# An antibody Fv against a HicA family toxin

Our starting design is an antibody Fv that sits across a helical face and the C-terminal tail of its target, a bacterial addiction module toxin of the HicA family.

Target: MAPRTFDRDLRDLLQAAGCRMIRQGKGSHEIWTSPAGGTSFAVPVGIASRHTANAILKQAGLKKAF

Starting design: VH: QVQLVESGGGVVQPGRSLRLSCAASGFTSVLYEFHWVRQAPGKGLEWVAVIKMVNGKKYYTDSVKGRFTISRDNSKNTLYLQMNTLRAEDTAVYYCARYILEINLPPGLDPDVWGKGTTVTVSS VL: DIQMTQSPSSLSASVGDRVTITCRASQSIDDDLNWYQQKPGKAPKLLIYAASRLQSGVPSRFSGSGSGTDFTLTISSLQPEDFATYYCQQDDSHPWTFGGGTKVEIK

Predicted complex (target, then binder):
């Protein structure tokens, strides 16, 4: 089975860092928060770009991982 | 404390192979990657290889592609560098370094962990 | 590959001087730049990550600035223990690359 998106790996990383989904957003995206209790950030479904995945990681307080 | 210990260096002839090991011990973050970095005598630092934690993808500096293979054994918390077809220009001290993905680590952790290095000399 | 051009290659300074080392990337790397210090016979030590964030345990006389392509490491008041070689390194994309290093010598 070939990988199609970064969706699972990104969410696993966010959870390992203590982030959690706090609600479903508009369309297919989710709203997440970091453990620092700062800003929330959006996590879309169907992430095809490592750039997008890494940008979300930076919002979560993580370095690039993809 | 996290410690990294490299081993497997030595003096070998060109064309031969060596396998470097990096054993990690101590408490560690769950979000980290190990890298190989080398330094030729009297020269600067050169990044060599990584195996990514999230997808297992391997990246290498161009001069070692096709000759070096990075791998890890999570059960032994050990990183390896298989070095085939060694050349004189591979002569260097090889460091294992832990790269922490978390920007805001708890106080008292030391995210910058490097081994003392292991020396590889390739000469005829 | 992203080339990291570091300058100067060496410098001499007196204790108490303000020292500035620069690093230029061949393309934008946002703030994905690290600074390392290396003393002879020792492994490198991380000083600054994400261009400007001070690593835990590093003296506050060290600071980093810049984003995009131009970056600076500053030592506000040079101390005897600061003579070493300094390297910038980008972690924006693989392969990661280091600058050529700056040797800081005490006059």
């Amino acid at each position: 089975m070939a990988p199609r998106t970064f969706d699972r790996d990104l969410r696993d990383l966010l959870q390992a860092a203590g982030c959690r989904m706090i609600r479903q957003g508009k369309g297919s995206h989710e709203i997440w928060t970091s453990p620092a209790g700062g800003t929330s950030f959006a996590v879309p479904v169907g992430i095809a770009s490592r750039h997008t995945a890494n940008a979300i990681l930076k919002q979560a307080g993580l370095k690039k991982a993809f | 404390q996290v410690q990294l210990v490299e081993s497997g260096g030595g003096v070998v002839q060109p064309g031969r192979s060596l396998r470097l090991s990096c054993a990690a011990s101590g408490f560690t973050s769950v979000l980290y990657e190990f890298h190989w970095v080398r330094q030729a005598p009297g020269k600067g630092l050169e990044w060599v290889a990584v195996i990514k934690m999230v997808n297992g993808k391997k990246y290498y500096t161009d001069s070692v592609k096709g000759r070096f293979t990075i791998s890890r054994d999570n059960s032994k918390n050990t990183l390896y560098l298989q070095m085939n077809t060694l050349r004189a220009e591979d002569t260097a001290v090889y460091y294992c370094a832990r790269y922490i993905l978390e920007i805001n680590l708890p106080p008292g952790l030391d995210p910058d962990v490097w081994g003392k290095g292991t020396t590889v000399t390739v000469s005829s | 590959d992203i080339q990291m051009t570091q300058s100067p290659s060496s410098l001499s300074a007196s204790v108490g001087d303000r020292v500035t080392i620069t690093c230029r990337a061949s393309q934008s790397i946002d703030d994905d730049l690290n600074w390392y210090q290396q003393k002879p016979g020792k492994a490198p030590k991380l000083l600054i990550y994400a261009a400007s964030r001070l690593q835990s345990g590093v003296p506050s006389r060290f600071s980093g600035s810049g984003s995009g392509t131009d970056f600076t490491l500053t030592i506000s008041s040079l101390q005897p223990e600061d003579f070493a070689t300094y390297y910038c390194q980008q972690d924006d994309s693989h392969p990661w690359t280091f600058g050529g290093g700056t040797k800081v010598e005490i006059k």

HC and LC mark the antibody's heavy and light chains, each numbered sequentially, and residues without a prefix belong to the target. Every structure here is computed, and every verdict on binding comes from a prediction of the interface, never a measurement.

HC L31, in CDR-H1, rests on helix residues L13, A16 and A17. In CDR-H2, HC V54 touches D9, L13 and F66, and HC K52 touches A65. CDR-H3 runs along the tail, hydrogen bonding to G61 and K63. LC D31 forms a salt bridge with K58, while LC D32 and LC D92 pair with K64.

## 1. HC E33→K + HC I100→V + HC I103→M

HC E33, in CDR-H1, has no steady contact. In CDR-H3, the HC I100 backbone bonds to K63, and HC I103 lies along G61, L62 and K63.

The modelled interface improves greatly, and this becomes the working design. Both CDR-H3 replacements keep those contacts. HC K33 and HC K52 now hydrogen bond to the backbones of K64 and A65, which may secure the tail. HC V30 gains L13 and HC L31 gains L62, while HC V54 leaves F66.

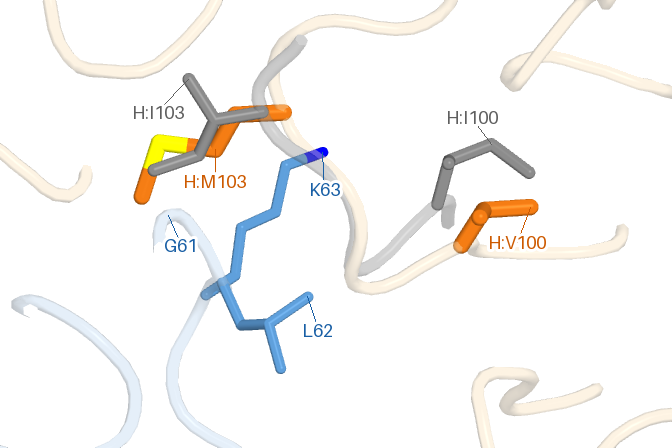
HC I103→M + HC I100→V beside G61, L62 and K63, with old side chains gray, new ones orange and target residues blue. These views use one predicted model apiece and draw its polar contacts as dashes; a bond that most other predictions lack is treated as absent in the text.

## 2. HC S29→G + HC Y99→F

HC S29 grazes A16, and HC Y99, in CDR-H3, leans on K63.

Here the modelled interface deteriorates sharply, leaving no reliable pose. Glycine may loosen CDR-H1, or the tyrosine hydroxyl may matter. We keep the working design.

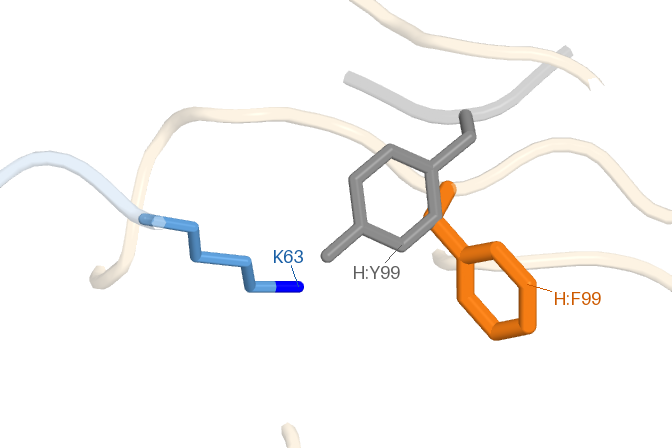
HC Y99→F beside K63.

## 3. HC V54→K + LC D92→Y

HC V54 covers D9 and L13, while LC D92, in CDR-L3, pairs with K64.

The result is a severe deterioration of the modelled interface, with no dependable placement. Putting a charge against leucine and removing a lysine's acidic partner are both plausible costs.

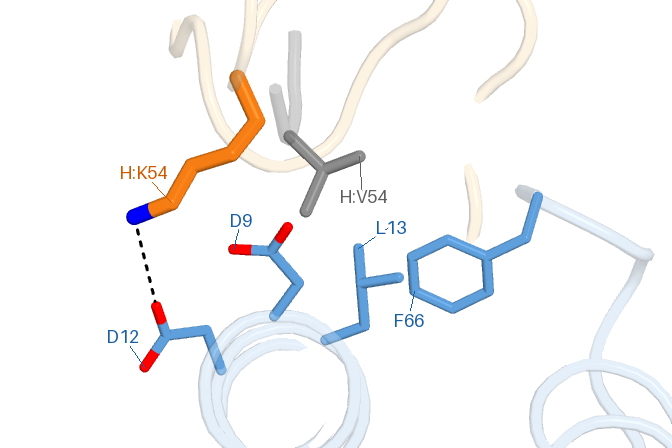
HC V54→K near D9, D12, L13 and F66.

## 4. HC S29→Y + HC N55→D + HC L101→I

HC S29 brushes A16, and HC N55 brushes D9 and F66. HC L101 touches L13, K63 and A65 and bonds backbone to backbone with K63.

The modelled interface deteriorates badly, and the pose becomes uncertain. Aspartate could repel D9, and isoleucine's early branch could crowd the paired backbones.

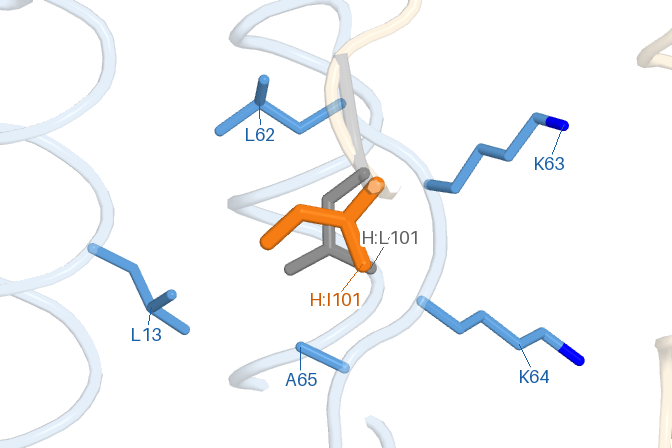
HC L101→I with L13 and tail residues L62 to A65.

## 5. HC V54→F + HC K57→A + HC L101→F

HC V54 and HC L101 both touch L13, while HC K57 skims A2 and P3.

We see the modelled interface deteriorate heavily. HC F54 adds A65 and F66, but HC A57 has no steady contact, and HC F101 loses its packing on L13 and K63 while keeping the backbone bond. Perhaps two rings are too bulky here.

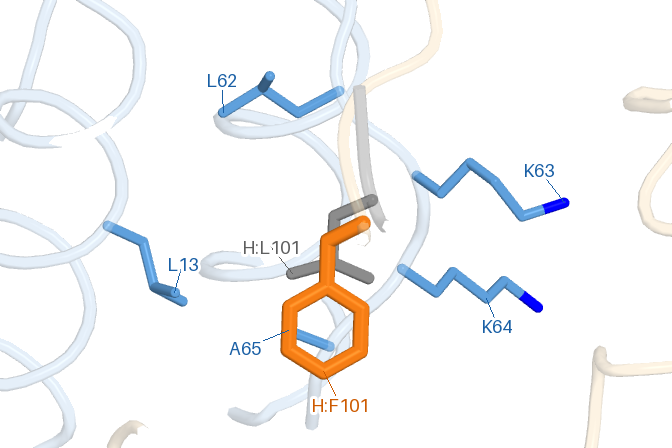
HC L101→F among L13, L62, K63, K64 and A65.

## 6. HC V30→I + HC Y99→F + HC E102→G

These residues rest on L13, K63 and L62, respectively.

A large deterioration of the modelled interface follows. HC I30 adds D12 and A16, but HC F99 leaves K63, HC G102 scarcely reaches L62, and HC L31 loses L13 and L62. Thinner cover over these residues probably outweighs the gain.

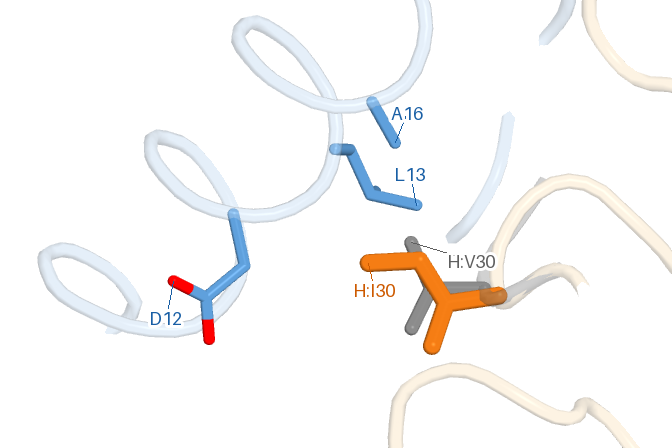
HC V30→I against D12, L13 and A16.

## 7. HC K33→I + HC V54→N + HC V100→Y

HC K33 bonds to the K64 backbone, HC V54 covers D9 and L13, and the HC V100 backbone bonds to K63.

The modelled interface deteriorates steeply, with no trustworthy pose. Isoleucine cannot supply lysine's hydrogen bond, asparagine is a polar neighbor for L13, and tyrosine adds bulk. Any of these could be responsible.

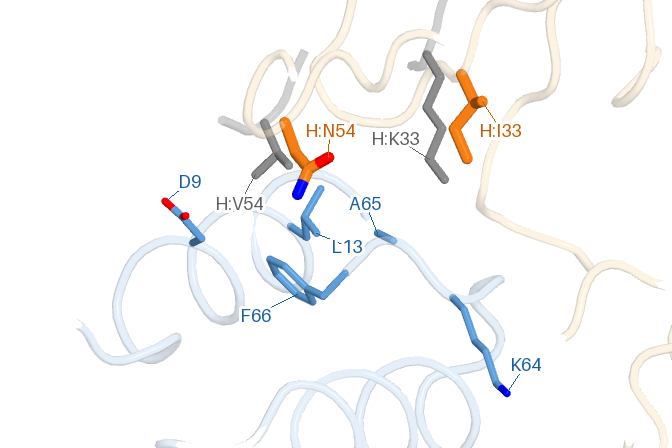
HC V54→N + HC K33→I near L13, K64 and A65.

## 8. HC G56→N + HC M103→I

HC G56, in CDR-H2, has no steady partner. HC M103 lies along G61 to K63, its backbone bonded to G61.

The modelled interface holds about level, so the working design stays. Isoleucine makes the same contacts, HC N56 makes none consistently, and HC K57 approaches the like-charged R4. This suggests methionine was not the main source of our earlier gain.

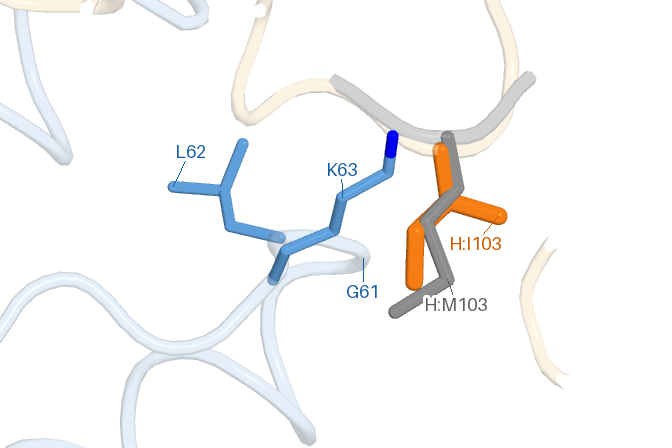
HC M103→I along G61, L62 and K63.

## 9. HC V54→I + LC D31→L

HC V54 sits on D9 and L13, and LC D31, in CDR-L1, pairs with K58.

The modelled interface improves, giving us a new working design. HC I54 keeps both partners, and LC L31 has no steady contact. Isoleucine may fill the space better, though we cannot separate the mutations. That particular salt bridge appears dispensable.

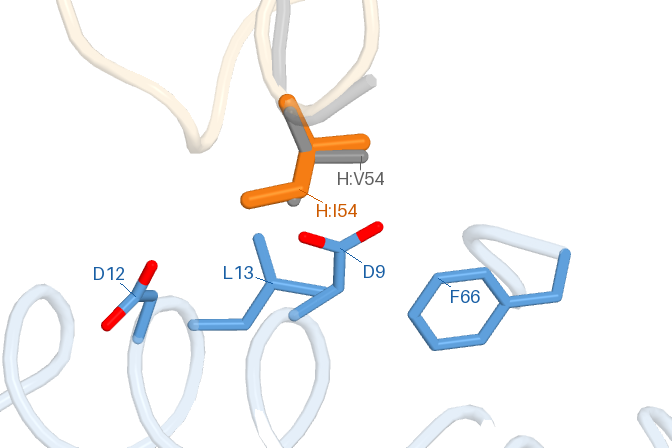
HC V54→I beside D9, D12, L13 and F66.

## 10. HC N55→R + LC D30→P + LC D92→E

HC N55 grazes D9. LC D30 now pairs with K58, and LC D92 with K64.

This time the modelled interface deteriorates drastically, and no convincing pose emerges. Proline removes an acid and constrains CDR-L1, while glutamate keeps its charge but changes its reach. Arginine's part is unclear.

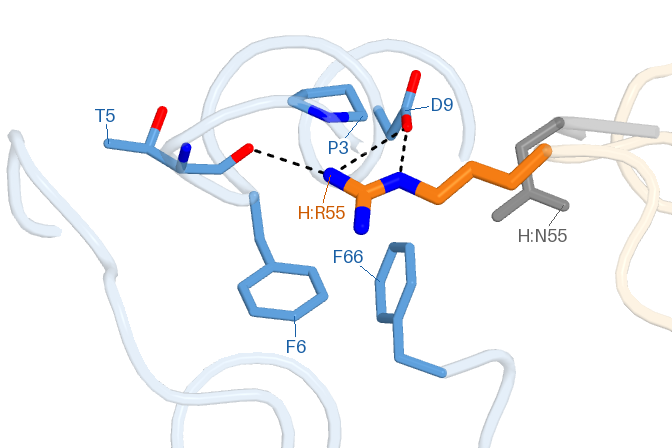
HC N55→R near F6, D9 and F66.

## 11. HC K52→R + HC M103→W

HC K52 bonds to the A65 backbone, and HC M103 is backbone-paired with G61.

The modelled interface deteriorates substantially. HC R52 keeps its bond and packs against A65 and F66. HC W103 still touches L62 and K63 but loses G61 entirely, suggesting that its bulk disrupts the pairing.

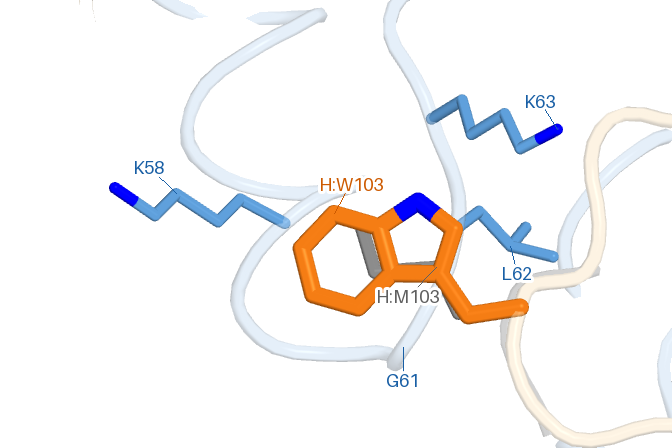
HC M103→W with K58, G61, L62 and K63.

## 12. HC L31→K + HC M103→T

HC L31 covers L13, A16, A17 and L62, while HC M103 follows G61 to K63.

Deterioration of the modelled interface is severe, and the pose is unresolved. Lysine would bring charge into a hydrophobic patch, and threonine offers the tail less nonpolar surface.

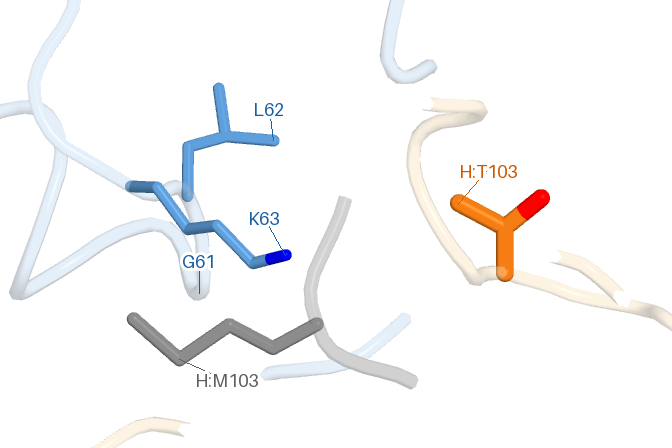
HC M103→T overlaid on the working design's pose, beside G61, L62 and K63.

## 13. HC K52→W + LC D32→Y

HC K52 bonds to the A65 backbone, and LC D32 forms a salt bridge with K64.

With these mutations the modelled interface deteriorates greatly. Each ring touches the old partner, but the hydrogen bond and salt bridge disappear. Packing alone seems a poor substitute.

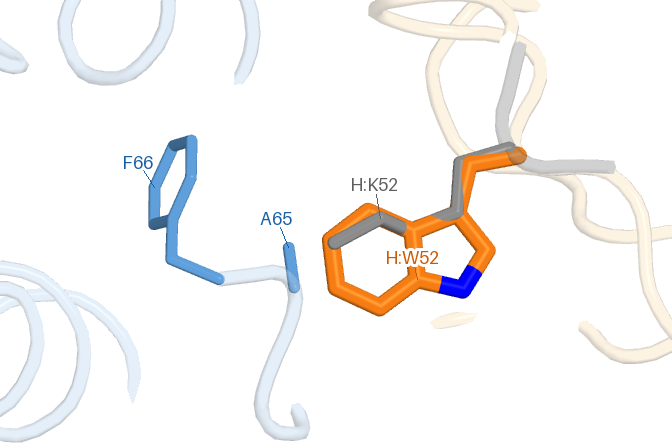
HC K52→W next to A65 and F66.

## 14. HC I54→Y + HC E102→F

HC I54 rests on D9 and L13, and HC E102 on L62.

The modelled interface deteriorates by a wide margin. HC Y54 adds F66 and HC F102 adds A17, while HC L31 loses L62. The contacts do not explain the drop, though the rings may fit awkwardly.

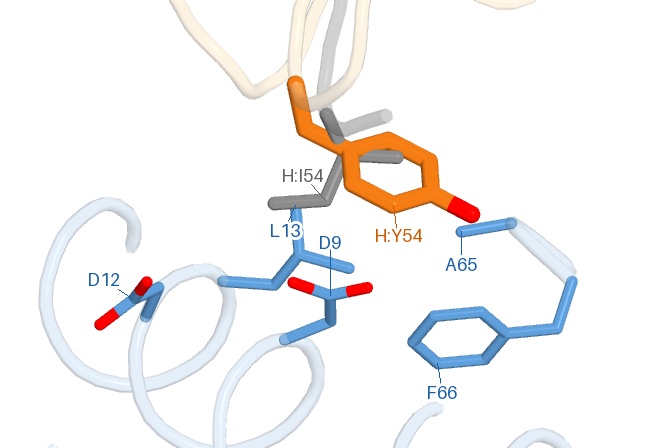
HC I54→Y among D9, L13, A65 and F66.

## 15. HC K33→R + HC Y99→W

HC K33 bonds to the K64 backbone, and HC Y99 leans on K63.

The modelled interface suffers a major deterioration. Arginine preserves the bond, and LC D91 gains a salt bridge to K63, but HC W99 loses that lysine, as phenylalanine did. Tyrosine may fit this position particularly well.

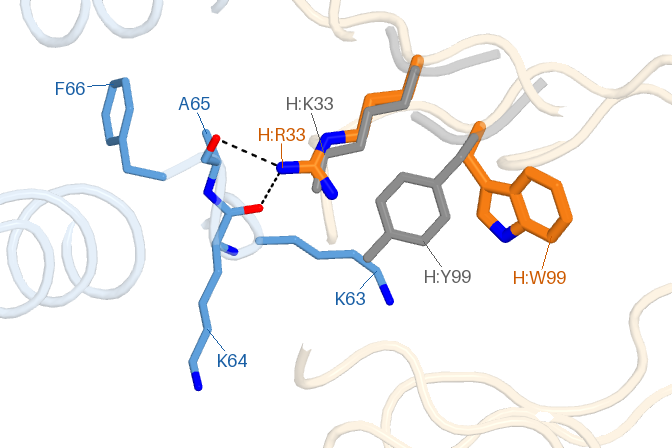
HC K33→R + HC Y99→W beside K63 to F66.

## 16. LC D32→N + LC D92→L

Both aspartates form salt bridges with K64.

Without them the modelled interface deteriorates sharply, and no placement is reliable. Neither replacement is charged, so K64 probably lacks the compensation it needs at an interface.

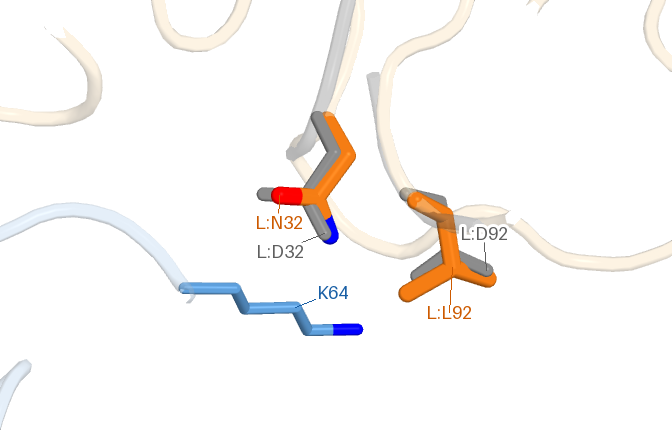
LC D32→N + LC D92→L overlaid on the working design's pose, around K64.

## 17. HC E102→L + HC P111→K

In CDR-H3, HC E102 touches L62, while HC P111 has no steady contact.

The modelled interface improves, and we keep both mutations. HC L102 spans A17 and L62, HC K111 grazes K63, and LC D32 and LC D91 pair with K63. HC L31 loses L62, HC L101 loses A65, and HC V100 loses its K63 bond. Leucine plausibly suits this nonpolar spot, though the proline replacement may also contribute.

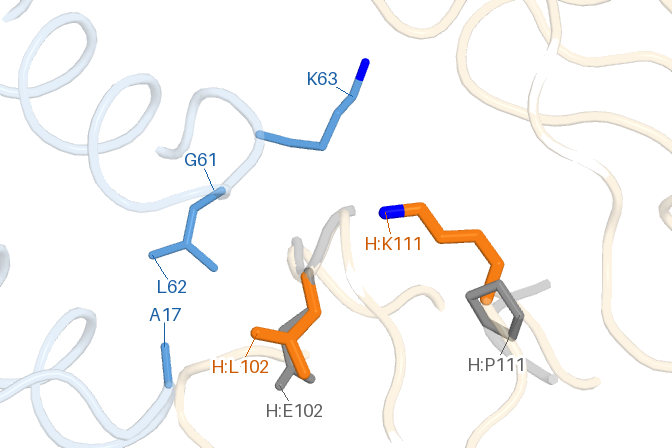
HC E102→L + HC P111→K with A17, G61, L62 and K63.

## What this target wants

The best design carries the mutations from designs 1, 9 and 17. Its modelled interface is confident and greatly improved over the start.

Final design: VH: QVQLVESGGGVVQPGRSLRLSCAASGFTSVLYKFHWVRQAPGKGLEWVAVIKMINGKKYYTDSVKGRFTISRDNSKNTLYLQMNTLRAEDTAVYYCARYVLLMNLPPGLDKDVWGKGTTVTVSS VL: DIQMTQSPSSLSASVGDRVTITCRASQSIDLDLNWYQQKPGKAPKLLIYAASRLQSGVPSRFSGSGSGTDFTLTISSLQPEDFATYYCQQDDSHPWTFGGGTKVEIK

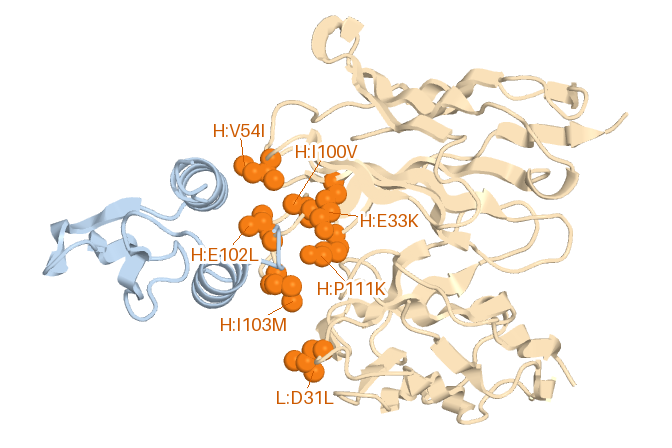
The final complex, with target pale blue, binder pale orange and side chains that differ from the start as orange spheres.

Because the mutations came in groups, individual preferences remain inferences. The predictions favor aliphatic side chains over L13, A16, A17 and L62, supplied by HC V30, HC L31, HC I54 and HC L102. Along the tail, they favor backbone pairing through HC L101 and methionine or isoleucine at HC 103, tyrosine at HC 99, and lysines at HC 33 and HC 52 to reach the target's backbone. They also favor aspartates at LC 30, 32, 91 and 92, facing K58, K63 and K64.

The predictions argue against new aromatic rings at these positions, charge over the hydrophobic patch, and stripping away the acids around K64.